# Changes to a helical minibinder against a NIL domain-containing protein

The target is a NIL domain-containing protein from *Holdemania massiliensis*.

Target sequence: MAKMSLCRRGASLPQTRIWIQHQLLQIDDRLRKAEEFSSENAWLVVYAHEFTPATILLETLTVSLRYDGDLLIVQALSASSQNVQLTIRFACDVGNVQALRQALETQGFTFYREEQETH

Starting binder: SLEKALKRIEKGLKPIHKKVNDFAQDILDEKEKAGDEGFDKKKAEKRIKKYLKKVMKEIREMVRKIMAS

Structure prediction before any mutation:
Amino acid sequence: MAKMSLCRRGASLPQTRIWIQHQLLQIDDRLRKAEEFSSENAWLVVYAHEFTPATILLETLTVSLRYDGDLLIVQALSASSQNVQLTIRFACDVGNVQALRQALETQGFTFYREEQETH
Amino acid sequence: SLEKALKRIEKGLKPIHKKVNDFAQDILDEKEKAGDEGFDKKKAEKRIKKYLKKVMKEIREMVRKIMAS
């Protein structure tokens, strides 16, 4: 399971939502919206891969946008129903969270969390 | 809050992913017992498609319930 949290001050939620959806189609065009919610200050979508008869593997990607003041927060979570014996043929290793993270970083998004980690 | 909704969606997805894994294991076990010639691929494909529709509906209903609360 992969997670990310990024943020950008002054970013537009509607523009970022549209941009993210376009990026996700380029990253993985097999994603289908299972559910989506939108309001003035928040957006949340759950995508799922439709698995094929040849491979029974569910992959989900949840993406959210929310404001905290003028800070736009992007959070994403991916999960798969992985069983090593069932995924001997490569599961779709799309790294959707990492690909989306890299794309958002080109748009000026940076790491977000409540408390900073220290090494 | 949206942050609470994300945590609830994550928790709700875990058992759904487990069910899909268990279903896939059941299909694999049936194929192994029947052997290549005894395994009805077309019947299995119909079961898989039906199960996928059920899973997508379950995800949709779970997310709707979380977002409505």

Every structure and binding outcome here comes from computation rather than experiment.

## F to Y at position 23, E to K at position 45

If both changes are made, binding is likely to be comparable to that of the starting design, which remains our reference. On the binder's first helix, Y23 gives up the contact F23 makes with target I56. On the second, position 45 touches target P53 with either charge, suggesting that charge matters little there.

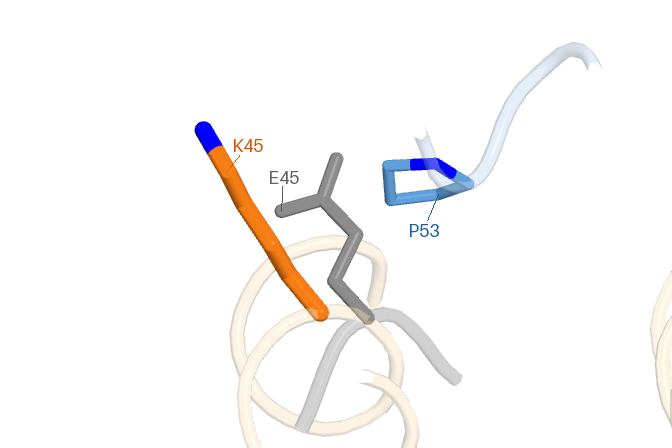
E to K at position 45 beside target P53, with the old side chain gray, the new one orange and target residues blue. The close-ups each come from a single predicted structure, whose polar contacts are dashed; a bond that most other predictions lack is treated as absent in the text.

## L to M at position 52

Here the change raises predicted binding. Both side chains reach from the second helix to target E50 and F51, while binder I59 gains contact with target A34, and binder R60 with target E35. Unbranched, flexible methionine may let the helix settle more comfortably. This mutant becomes the reference.

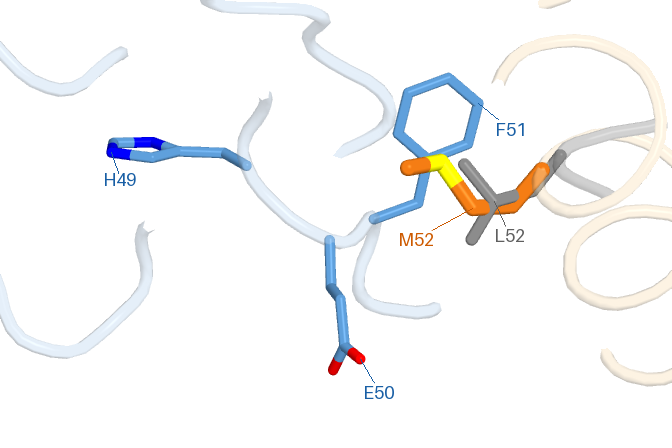
L to M at position 52, with target H49, E50 and F51.

## K to T at position 49

Provided T49 is present, the binder's grip is expected to hold steady. K49 has no stable partner, and threonine only grazes target F51 and P53, so this second-helix position appears peripheral. The reference stays.

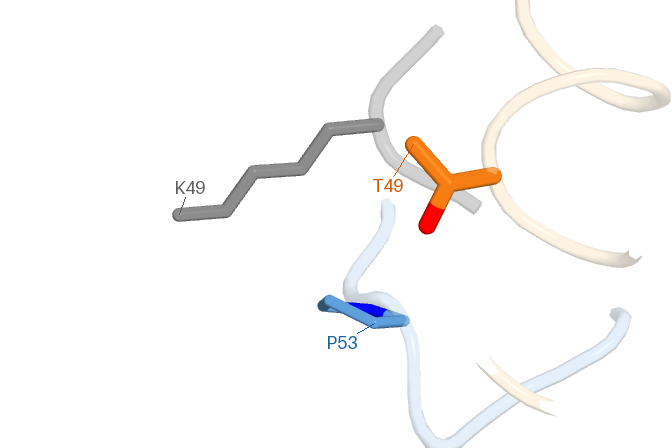
K to T at position 49, beside target P53.

## L to H at position 6, F to A at position 23, E to M at position 45

When these changes are introduced, the modelled complex is weaker, and they are dropped. On the first helix, H6 hydrogen-bonds to target S64 and meets T62 and L77, but loses leucine's contact with target L44. A23 hardly reaches target I56, while M45 still touches target P53. Lost hydrophobic packing is a plausible cause, though no single change can be blamed.

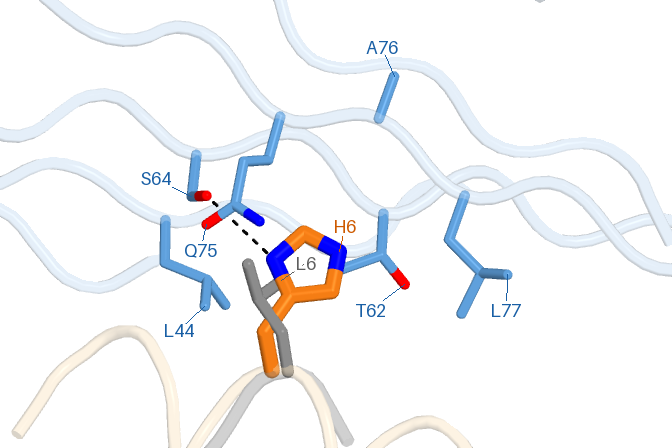
L to H at position 6, with target L44, T62, S64, Q75 and L77.

## K to Y at position 7, M to L at position 56

Once both changes are made, the predicted interaction stays at about the level of the reference. Position 7 has no lasting target contact either way. On the second helix, M56 rests against target A34 and A48, whereas leucine only brushes A48, so methionine's contacts seem dispensable. Neither change is kept.

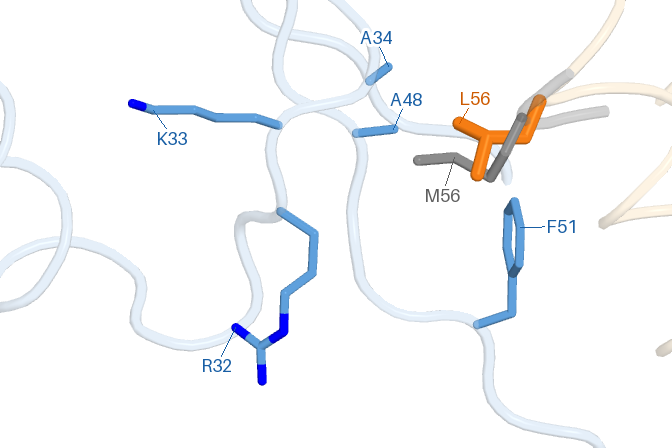
M to L at position 56, near target A34 and A48.

## I to T at position 48, K to T at position 49

If both threonines are introduced, binding is predicted to be better. T48 keeps isoleucine's contacts with target F51 and I56, and T49 skims target F51 and P53. Since T49 alone makes little difference, the gain probably needs T48, by itself or with its neighbour, although the contacts do not show why. The pair is carried forward.

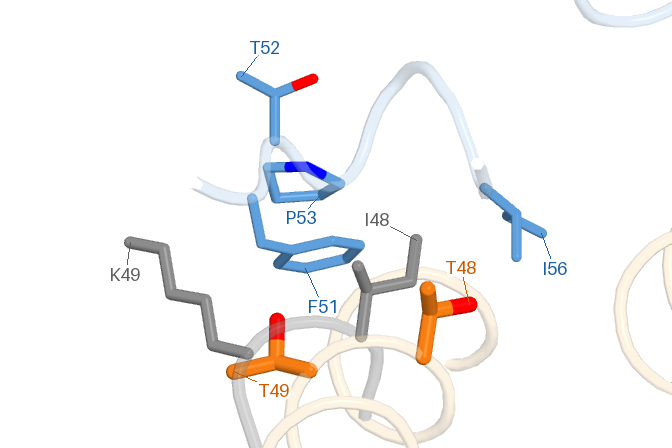
I to T at position 48 and K to T at position 49, with target F51, P53 and I56.

## L to M at position 2, Y to F at position 51, M to I at position 56

Here the three changes together raise predicted binding. At the start of the first helix, M2 retains target L44, S64 and R66 and adds A42, consistent with its longer reach. Binder position 51 has no regular partner before or after, and binder I56 lightly touches target A34, A48 and L58. Elsewhere, binder N21 gains a hydrogen bond to the backbone of target Q82. The credit cannot be divided, and all three enter the reference.

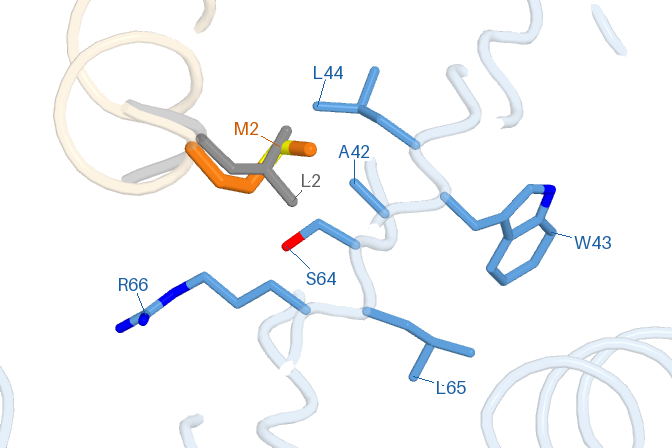
L to M at position 2, among target A42, L44, S64 and R66.

## I to V at position 59

With valine present, the binder's hold is expected to tighten. On the second helix, I59 lies against target L58, whereas the smaller V59 only grazes target V46 and L58. Binder M67 gains target L44, although binder H17 loses two hydrogen bonds. Removing one carbon may ease the fit against the target's strands, but the contacts give no clear explanation. This mutant is the new reference.

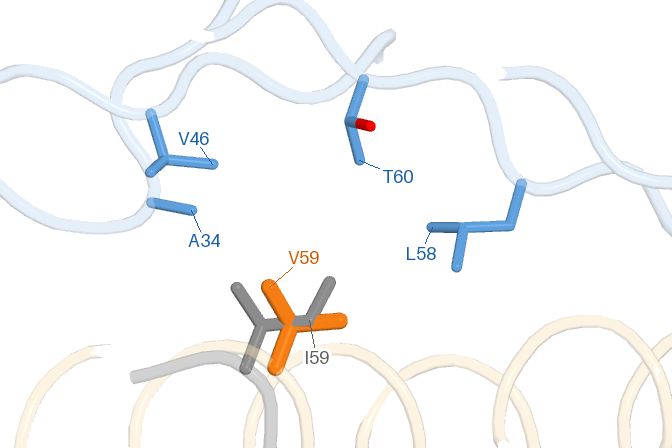
I to V at position 59, near target V46 and L58.

## N to D at position 21, A to K at position 24, K to Y at position 53

When this set is introduced, the computed complex is weaker. D21 touches target S81 but loses the hydrogen bond to the backbone of target Q82, perhaps because aspartate lacks asparagine's donor group. K24 still meets target I56, and position 53 remains at the fringe of target F51. The lost bond is a suspect, though it is not tested alone. The reference stands.

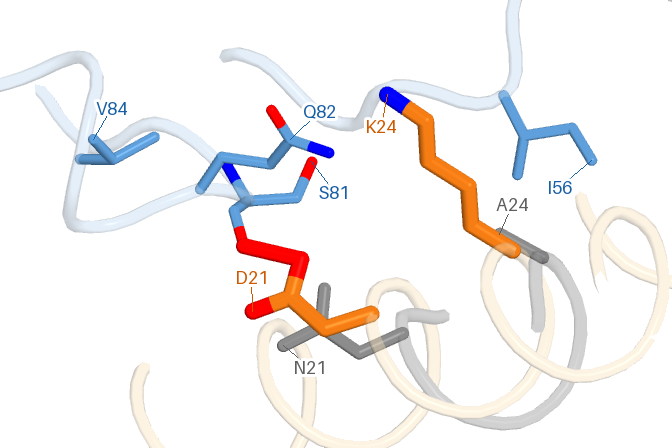
A to K at position 24 and N to D at position 21, with target I56, S81 and Q82.

## H to I at position 17

Once this change is made, the predicted interaction is undermined. From the middle of the first helix, H17 spans target L58, A79, S80 and S81. Isoleucine loses L58, and binder V20 loses target I56. A flat, polar ring probably suits this serine-lined spot better than a branched hydrocarbon. H17 stays.

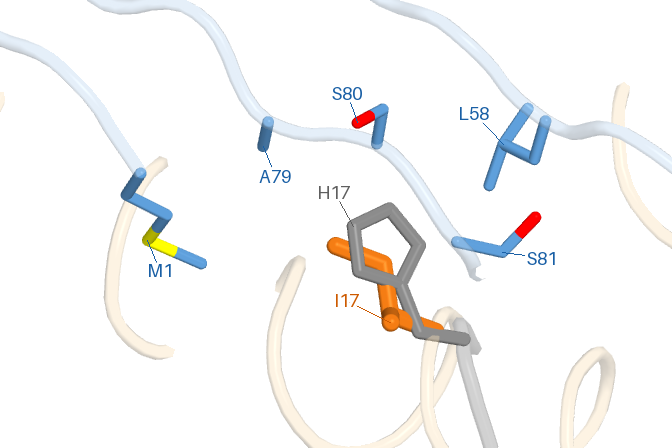
H to I at position 17, with target L58, A79, S80 and S81.

## I to V at position 9

If this change is made, binding is predicted to be poorer. Both side chains reach from the first helix to target L44, so the contacts alone do not explain the result. The shorter valine may cover that hydrophobic strand residue less fully. The reference keeps I9.

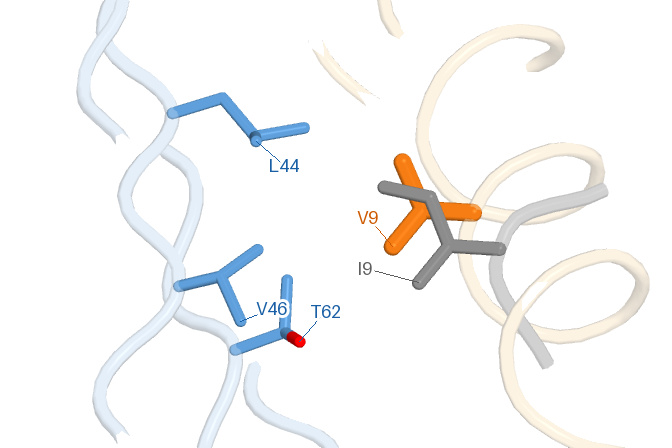
I to V at position 9, near target L44, V46 and T62.

## F to Y at position 23

Here tyrosine, now tried alone, keeps predicted binding steady. In this background either ring lies against target I56, and the added hydroxyl seems to offer little. F23 is retained.

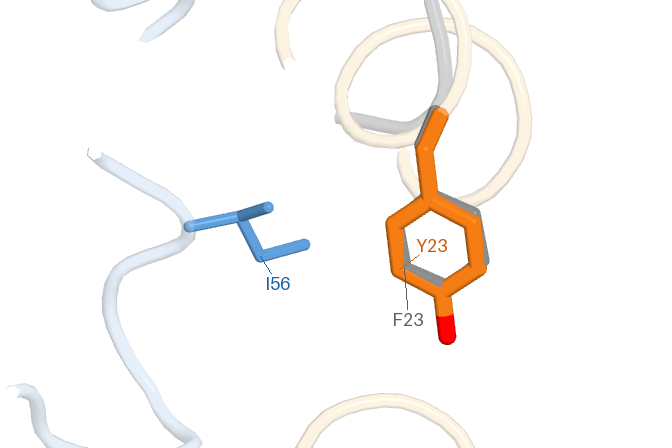
F to Y at position 23, beside target I56.

## F to M at position 23, Q to V at position 25, I to F at position 56

Provided all three are present, the binder's hold is expected to loosen greatly. M23 still meets target I56, while V25 loses glutamine's faint contact with target V84. Binder F56 presses on target F51 and L58, where isoleucine only brushes A48 and L58. Binder M52 loses target L58, and binder N21 loses its hydrogen bond. The bulky ring may displace its neighbours, but its effect is not isolated. None is kept.

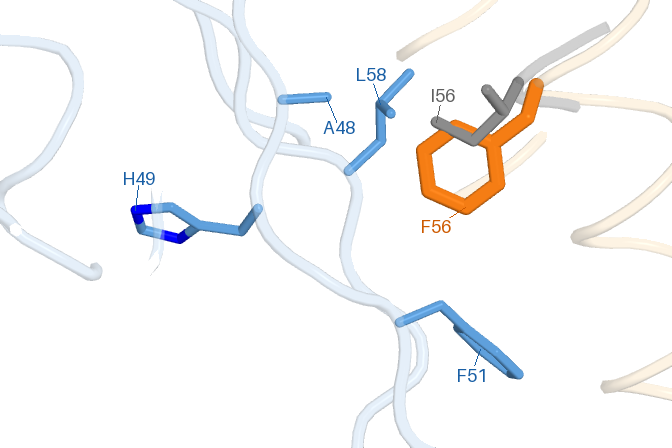
I to F at position 56, with target A48, F51 and L58.

## I to Q at position 16, K to N at position 53, R to S at position 64

When these changes are introduced, the modelled complex is much weaker. Binder positions 16 and 53 remain in marginal contact with target L58 and F51, respectively. Late in the second helix, R64 lies against target E35 and F37 and forms a salt bridge with E35, whereas serine offers only a hydrogen bond to E35. Losing both charge and reach could explain the drop, though the other changes may contribute. The reference is unchanged.

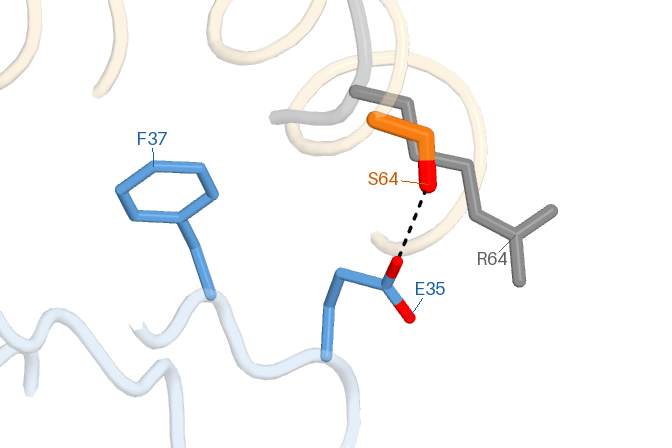
R to S at position 64, with target E35 and F37.

## I to V at position 9, R to W at position 60, R to A at position 64

Once these changes are made, the predicted interaction is severely undermined. The mutant cannot be placed reliably on the target, so its contacts are unknown. In the reference, binder R60 hydrogen-bonds to the backbone of target A34, and binder R64 pairs with target E35. V9 is unfavorable alone, and removing both arginines plausibly adds to the damage. The mutant is set aside.

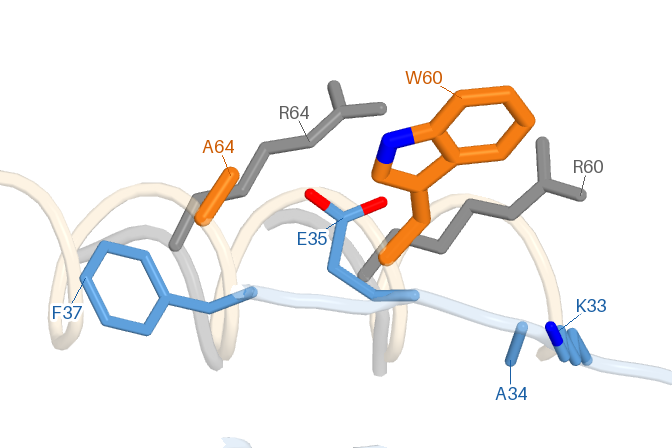
R to W at position 60 and R to A at position 64, with target A34, E35 and F37.

## M to F at position 52

If phenylalanine is introduced, binding is predicted to be far poorer. It keeps methionine's contacts with target F51 and L58 and adds I56 and L57, while binder T48 shifts from target P53 to F51. More contacts need not mean a better fit: the rigid ring may push the second helix out of place. M52 stays.

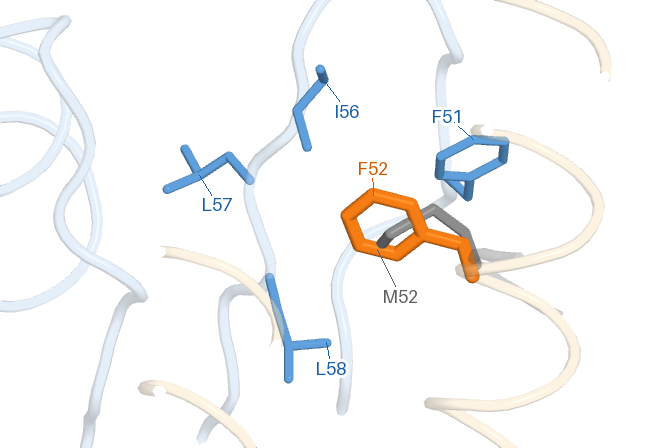
M to F at position 52, among target F51, I56, L57 and L58.

## The final design and what the predictions favor

The best design is the reference established by I to V at position 59, and it is predicted to bind far better than the start, with a confidently modelled interface. It carries M2, T48, T49, F51, M52, I56 and V59.

Final binder: SMEKALKRIEKGLKPIHKKVNDFAQDILDEKEKAGDEGFDKKKAEKRTTKFMKKVIKEVREMVRKIMAS

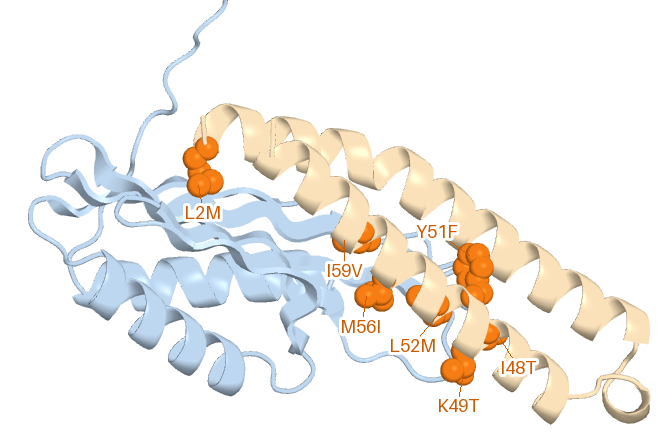
The final complex, with the target pale blue, the binder pale orange and side chains that differ from the start as orange spheres.

Along the binder's first helix, the predictions favor hydrophobic M2 and I9 over target L44, H17 between target L58 and S81, and an amide at position 21 for the backbone of target Q82. Binder E10 pairs with target K3, while binder V20, F23, A24 and I27 cover target I56, with tyrosine also tolerated at 23.

Along the second helix, they favor compact T48 and V59, and flexible M52 against target F51 and L58. Binder R60 and R64 supply polar links to target A34 and E35, beside hydrophobic binder V63 and M67 on target F37.

The predictions argue against valine at binder position 9, isoleucine at 17 and especially phenylalanine at 52. With less certainty, because these changes come in groups, they also discourage histidine at 6, aspartate at 21, phenylalanine at 56 and removal of the arginines at 60 and 64.